The target is a bacterial protein containing the C-terminal domain of the RNA polymerase alpha subunit.

Target sequence: MQASKPESEFLSLLAAPARRALEHNGITTLQRLSTYSEKDILQFHGMGPKSLPILRKALQENGLSFKS

Starting nanobody, numbered sequentially along the chain: QVQLVETGGGLVQAGGSLRLSCAASGRSLRNLVMAWFRQAPGTEREFVALILRLGSAIYADSVKGRFVISRDNDKNMAYLQMNSLKSEDTAIYYCGAVEGISVNDVGKTDAYDYWGQGTQVTVSS

Backbone model:
């Protein structure tokens, strides 16, 4: 009966600092995440490289990719 | 290898509706992003809509609120329901597909690996 929004479910897969980094920057959907490059994401405070494989997989499951 | 075939085009009066179908064969479309583009004579193909693998959709501003893209993975079909048609919607409509895409590239024809041969939609005034 209560369900997470599918477009933001990927946030629950991240460690708290990475989740907060994306939320602070307004990146709460995969479509919005897809507008960023991996380089851009790594520059956010709290983002480490270990989060990138998680984010890539979440994007790929929906048919999305990071900005090149 | 996937083959895409569009059907459902035709002549329709302004204000009318039409539903286009895109049949995929050769592989399941379940792992594909599906898109519709259109091309009027003398112009380049223009993005209309896409539907992501899990069902979320992105629309060109010119068709928002009038067109609905959908998919039926079990039937290996994608659809474009076109409502409130206008003369400017007259074009050949193409179904396209790709495994993955950045949102920044949705309007770029070279981002798509597979194309159908198109179906004509003509909207009379």
């Amino acid at each position: 009966m209560q369900a997470s929004k599918p477009e933001s479910e990927f946030l629950s897969l991240l460690a708290a600092p990475a989740r907060r980094a994306l939320e602070h920057n307004g990146i709460t959907t995969l479509q919005r995440l897809s507008t960023y490059s991996e380089k851009d994401i790594l520059q956010f405070h709290g983002m480490g490289p270990k989060s990138l494989p998680i984010l890539r997989k979440a994007l790929q499951e929906n048919g999305l990719s990071f900005k090149s | 290898q996937v083959q895409l075939v569009e059907t459902g085009g035709g002549l329709v009066q302004a204000g009318g509706s039409l539903r286009l179908s895109c049949a995929a064969s050769g592989r399941s479309l379940r792992n594909l992003v599906m898109a519709w583009f259109r091309q009027a004579p003398g112009t380049e193909r223009e993005f209309v809509a896409l539907i992501l693998r899990l069902g979320s959709a992105i629309y060109a501003d010119s068709v928002k609120g009038r067109f609905v893209i959908s998919r039926d993975n079990d039937k290996n079909m994608a659809y474009l329901q076109m409502n409130s048609l206008k003369s400017e919607d007259t074009a050949i409509y193409y179904c396209g597909a790709v495994e993955g895409i950045s949102v920044n590239d949705v309007g770029k024809t070279d981002a798509y690996d597979y194309w159908g041969q198109g179906t004509q939609v003509t909207v009379s005034s």

All structures and binding effects described here come from computation, not from experiment.

## Trial 1: L54F + I101V

Binder L54, in CDR2, rests against target E61 and N62, while I101, in CDR3, forms backbone-to-backbone hydrogen bonds with target G63 and S65. What does L54F + I101V do?

Predicted affinity falls sharply, and no reliable bound structure emerges. The bulky ring may not fit, or the shorter valine may support CDR3 less well, but the effects cannot be separated. The starting nanobody remains the best design so far, and later trials build on it until one does better.

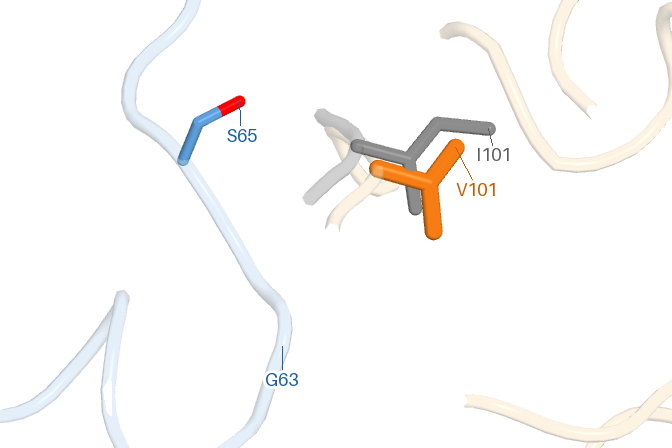
I101V near target G63 and S65, with the old side chain in gray, the new one in orange and target residues in blue. Each close-up shows one of several predicted models, with close polar atoms joined by dashes; the discussion ignores those that don't recur across predictions.

## Trial 2: V33F + V103G

Binder V33, in CDR1, lies against target G63. V103, in CDR3, contacts the helical target residues Q31, S34 and T35, and its backbone hydrogen-bonds to S34. How does V33F + V103G fare?

The pair is predicted to be severely damaging, and the model cannot place the binder with confidence. Phenylalanine may crowd the target loop, while glycine gives up the side chain that met the helix.

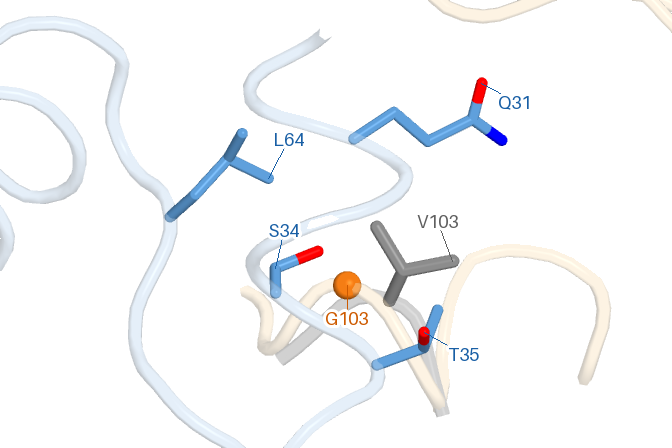
V103G with target Q31, S34, T35 and L64.

## Trial 3: L52P + R53N

In CDR2, L52 touches target N62 and L64. Its neighbor R53 touches target N62 and G63, pairs its backbone with that of N62, and hydrogen-bonds to the backbone of Q60. What follows from L52P + R53N?

The variant comes out far behind in the prediction, without a dependable binding mode. Proline could distort this stretch of backbone, though asparagine may share the blame.

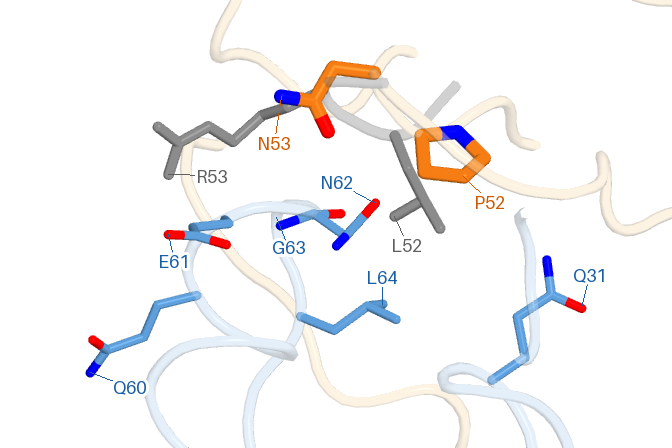
L52P + R53N with target Q60, E61, N62, G63 and L64.

## Trial 4: L52D

What happens with L52D alone, which puts a carboxylate where leucine meets target N62 and L64?

Predicted affinity decreases steeply, and the binder's position becomes uncertain. A likely reason is that aspartate gives up nonpolar contact with target L64 and is costly to pull out of water.

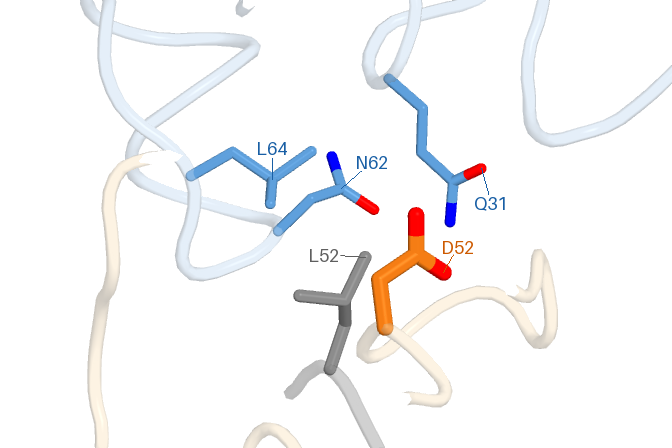
L52D with target Q31, N62 and L64.

## Trial 5: R53L

Binder R53 reaches the backbone of target Q60 with its side chain and lies along N62 and G63. How does R53L compare?

It is predicted to improve binding and joins the best design so far. The bond to target Q60 is gone, but L53 keeps the backbone pairing with N62 and the contact with N62 and G63. Leucine probably covers this surface without the cost of immobilizing a long, charged side chain.

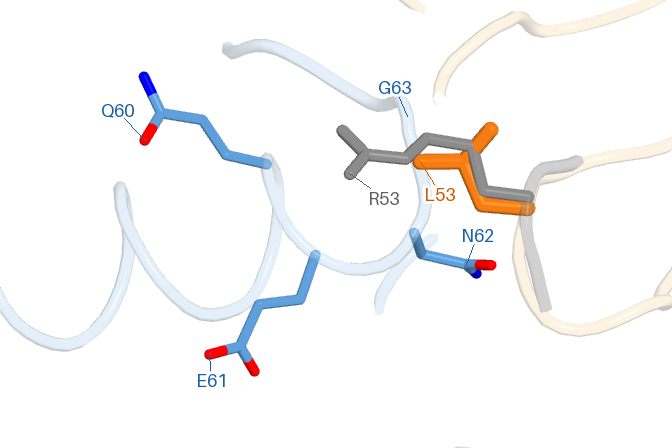
R53L with target Q60, E61, N62 and G63.

## Trial 6: V103I

Binder V103 sits against target Q31, S34 and T35. What does one more carbon, through V103I, bring?

Predicted affinity falls. I103 retains valine's contacts, including the backbone bond to target S34, and also reaches target L64. The contacts alone do not explain the decline, although the extra bulk may strain a close fit.

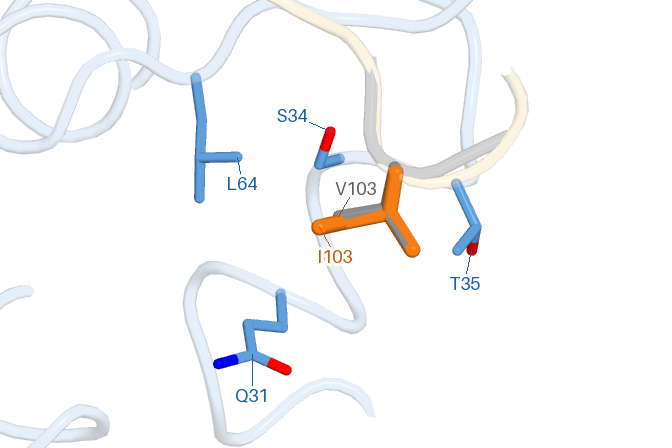
V103I with target Q31, S34, T35 and L64.

## Trial 7: V33A + V103A

Binder V33 covers target G63, and V103 meets target Q31, S34 and T35. What if both shrink, as in V33A + V103A?

The pair is predicted to impair binding. A33 only grazes target G63, and A103 keeps its backbone bond to S34 but loses the side-chain packing. Either gap could be responsible.

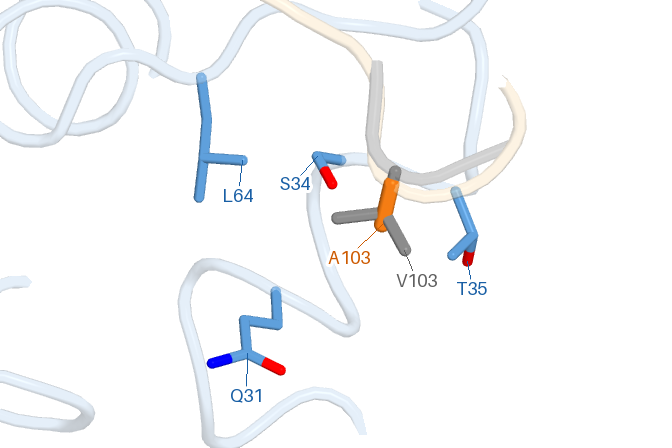
V103A with target Q31, S34, T35 and L64.

## Trial 8: S102T

Binder S102, in CDR3, hydrogen-bonds through its side chain to the backbone of target S34, and through its own backbone to target S65. Does S102T make a difference?

It comes out behind in the prediction. T102 keeps the bond to the target S34 backbone and adds another to that residue, but loses the link to S65. The added methyl group may nudge CDR3 into a less favorable position.

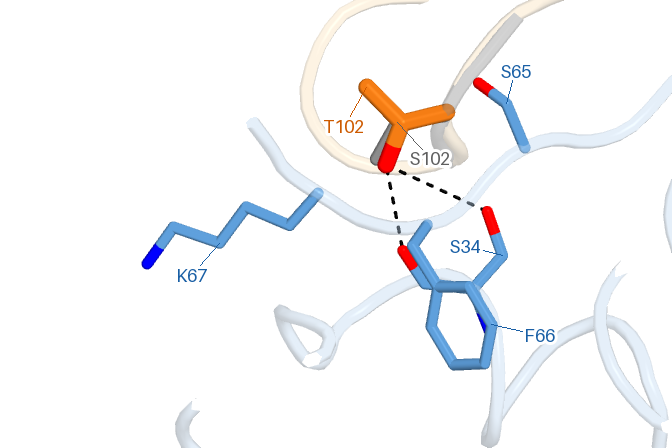
S102T with target S34, S65, F66 and K67.

## Trial 9: L52G + N104D

Binder L52 contacts target N62 and L64, while N104, in CDR3, touches target T35 and hydrogen-bonds to its backbone. Where does L52G + N104D lead?

Predicted affinity decreases greatly, with no trustworthy complex. Glycine removes the leucine's packing, and a charged aspartate cannot donate a hydrogen bond as asparagine can. Either or both may matter.

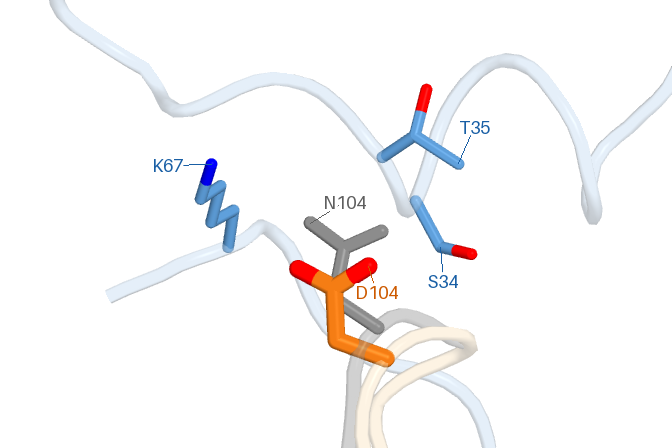
N104D with target S34, T35 and K67.

## Trial 10: V33H + I101Q

Binder V33 touches target G63, and the I101 backbone pairs with target G63 and S65. How do the more polar side chains of V33H + I101Q suit this loop?

They are predicted to be highly damaging, leaving no credible bound arrangement. Histidine may be too large beside target G63, or glutamine may hold the CDR3 backbone less firmly.

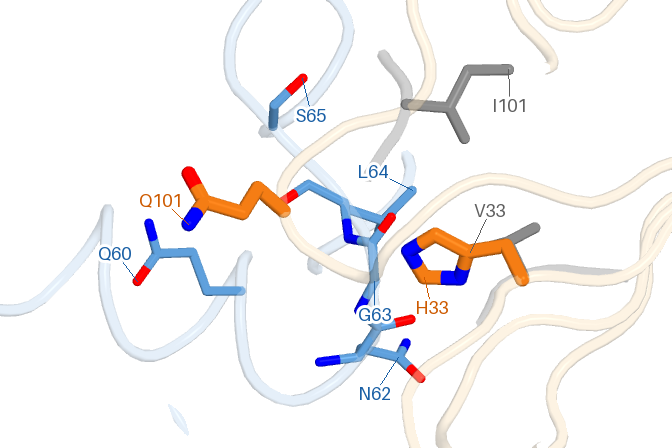
V33H + I101Q laid onto the earlier design's pose, with target Q60, N62, G63, L64 and S65.

## Trial 11: G100M + S102P

Binder G100, in CDR3, only brushes target G63, while S102 hydrogen-bonds to target S34 and S65. What is the effect of G100M + S102P?

Predicted affinity rises, and both substitutions are carried forward. M100 lies across target Q60, G63 and S65, and P102 trades serine's hydrogen bonds for contact with target F66. Elsewhere, binder L53 gains contact with target E61, and binder N104 loses its bond to the T35 backbone. Broader packing and a stiffer loop may outweigh the lost bonds, though neither substitution can be credited alone.

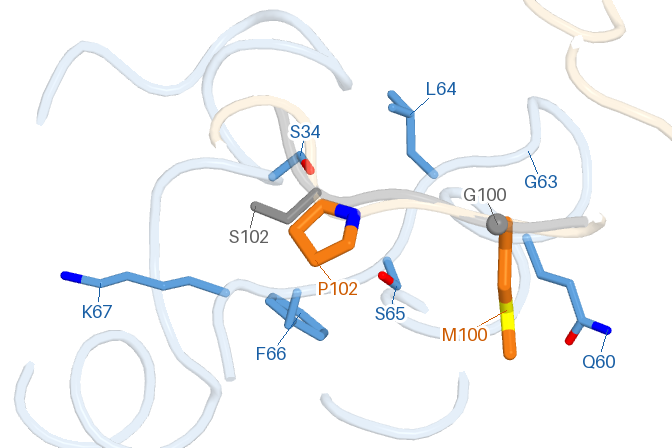
G100M + S102P with target S34, Q60, G63, S65 and F66.

## Trial 12: I101L

Binder I101 meets target G63 and S65 through backbone hydrogen bonds. Does swapping it for an isomer, I101L, matter?

The prediction puts this variant far behind, and the binder finds no convincing position. The backbone contacts do not explain why. Isoleucine's particular shape may brace CDR3 so that those bonds can form.

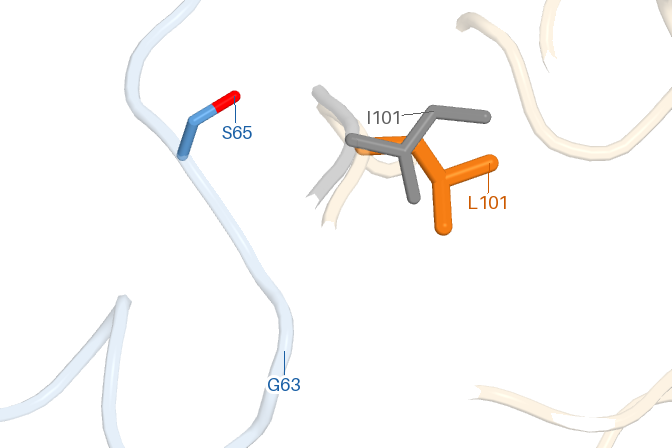
I101L with target G63 and S65.

## Trial 13: P102Q

Binder P102 rests on target F66. What happens when P102Q introduces a long, polar side chain?

Predicted affinity decreases. Q102 merely skims target S65 through S68, and binder V103 loses its backbone bond to target S34. New contacts from binder L53, L54 and M100, to target N62, P6 and L64 respectively, do not compensate. Glutamine probably fits this spot less closely than compact proline.

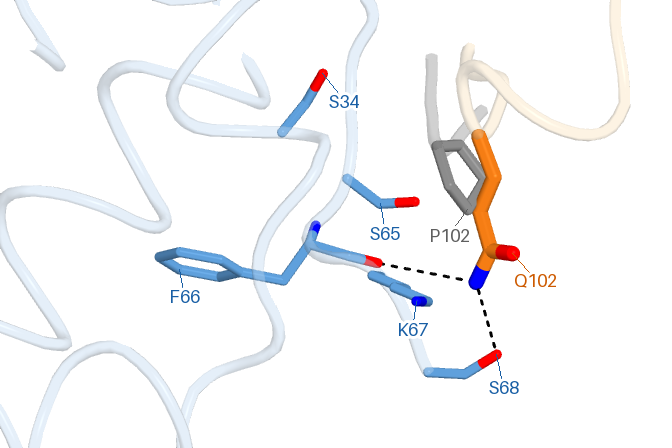
P102Q with target S34, S65, F66, K67 and S68.

## Trial 14: L52N

Binder L52 still sits against target N62 and L64. How does L52N, polar but uncharged, behave there?

It is predicted to impair binding severely, and no well-defined complex results. Charge alone therefore seems insufficient to explain the aspartate result. All the variants tried at 52 are consistent with a need for a sizeable nonpolar side chain.

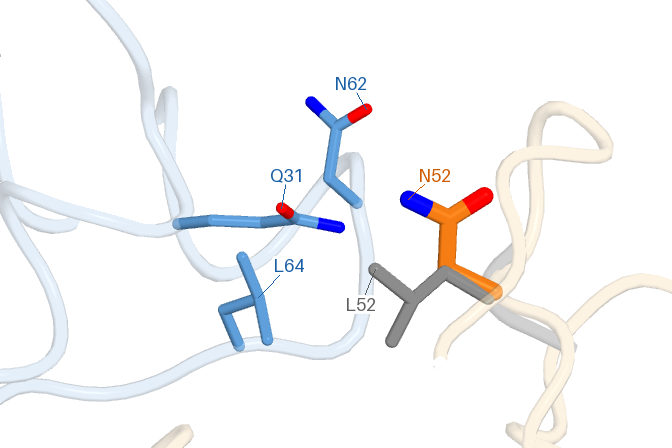
L52N with target Q31, N62 and L64.

## Trial 15: L54R + N104L

Binder L54 touches target N62 and hydrogen-bonds to it through its backbone, while binder N104 now simply leans on target T35. What comes of L54R + N104L?

The pair is predicted to be advantageous and becomes part of the best design so far. R54 and L104 make the same contacts as their predecessors, so the cause is unclear. Leucine may suit the methyl group of target T35, and arginine may benefit from acidic target E61 nearby, although no salt bridge appears.

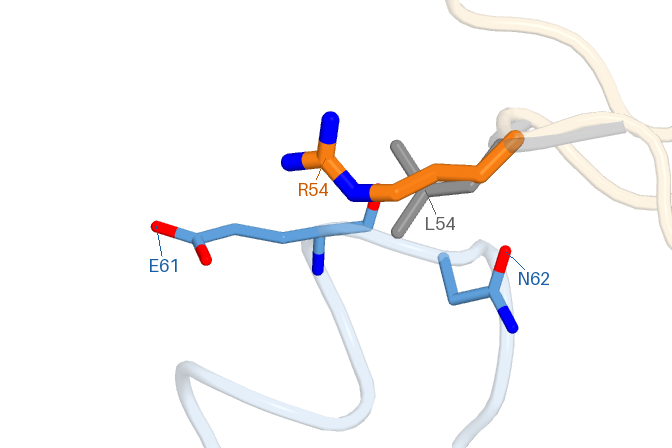
L54R with target E61 and N62.

## Trial 16: L53G + L104E

Binder L53 covers target N62 and G63 and pairs with the N62 backbone, while L104 contacts target T35. How does L53G + L104E compare?

Predicted affinity falls a long way, and the model settles on no reliable placement. Glycine removes packing and may loosen CDR2, while glutamate brings a charge against target T35. Their separate costs are unknown.

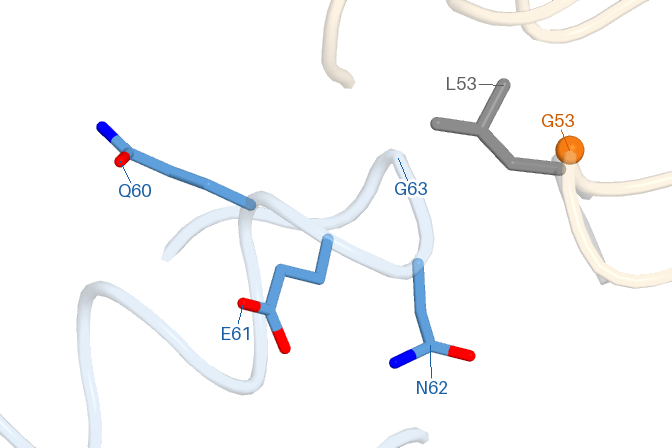
L53G with target Q60, E61, N62 and G63.

## Trial 17: L104S

Binder L104 lies on target T35. What does the single substitution L104S do?

It is predicted to be strongly damaging. S104 loses target T35 and scarcely reaches K67. Binder M100 shifts from target G63 to L64, P102 leaves target F66, and V103 picks up target Q31. Asparagine and leucine both reached T35, so serine may be too short to steady this end of CDR3.

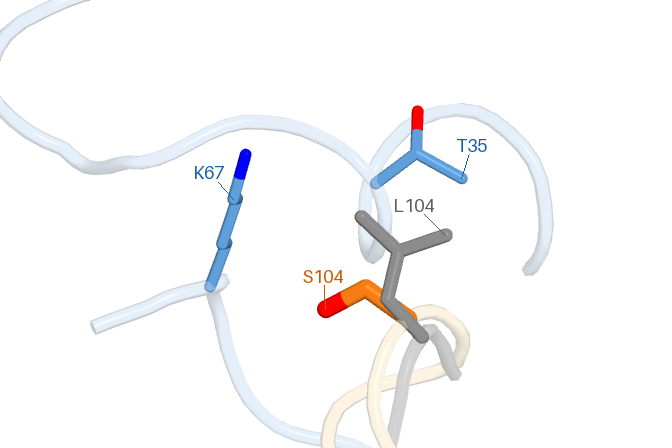
L104S with target T35 and K67.

## Trial 18: A57P

Binder A57, in CDR2, makes only glancing contact with target Q31. What does A57P change?

It is predicted to be tolerated, with essentially unchanged affinity, and is not carried forward. P57 has no persistent contact with the target, which suggests that this position contributes little to the interface.

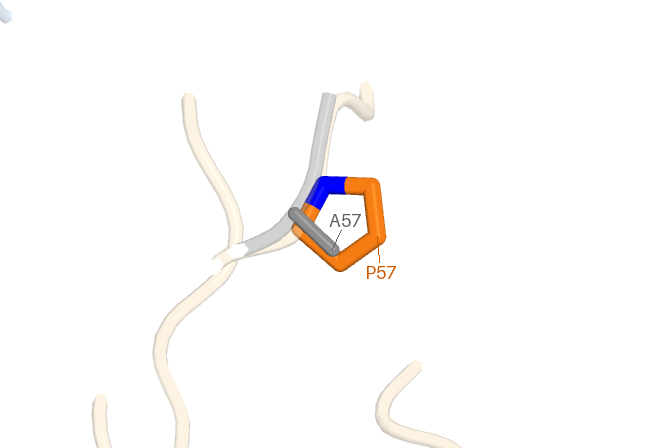
A57P, with no target residue close enough to be drawn.

## What this target wants

The best design overall comes from trial 15 and carries R53L + L54R + G100M + S102P + N104L. It comes out far ahead of the starting nanobody in the prediction, with a confidently modelled interface.

Final sequence: QVQLVETGGGLVQAGGSLRLSCAASGRSLRNLVMAWFRQAPGTEREFVALILLRGSAIYADSVKGRFVISRDNDKNMAYLQMNSLKSEDTAIYYCGAVEMIPVLDVGKTDAYDYWGQGTQVTVSS

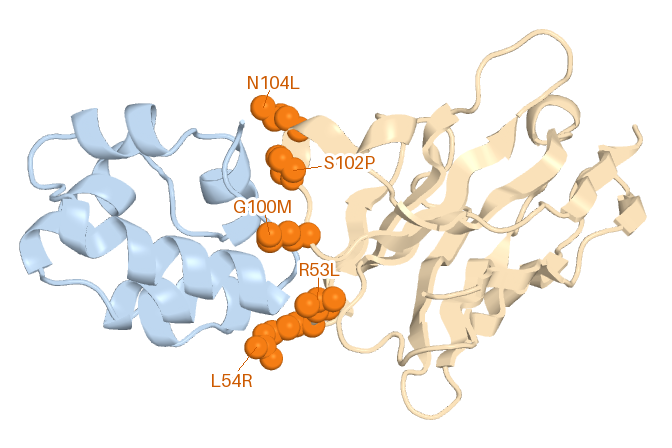
The whole final complex, with the target in pale blue, the binder in pale orange and side chains that differ from the start as orange spheres.

The predictions favor backbone hydrogen bonds surrounded by closely fitting, mostly nonpolar side chains. The backbones of binder L53 and R54 engage target N62, that of I101 engages target G63 and S65, and that of V103 engages target S34.

Single substitutions give the clearest guidance. The predictions favor leucine at binder position 52 against target N62 and L64, leucine over arginine at 53, isoleucine at 101, compact proline at 102 against target F66, and valine at 103 against target S34 and T35. Position 104 appears to need a side chain long enough to reach target T35, such as leucine. Binder M100, R54 and V33 have support only from paired substitutions, and I58, which contacts target Q31, is untested.

The predictions argue against polar or charged residues at binder position 52, threonine or glutamine at 102, and serine at 104. They also discourage seemingly conservative swaps such as I101L and V103I, which suggests that this target responds to side-chain shape as well as to hydrophobicity.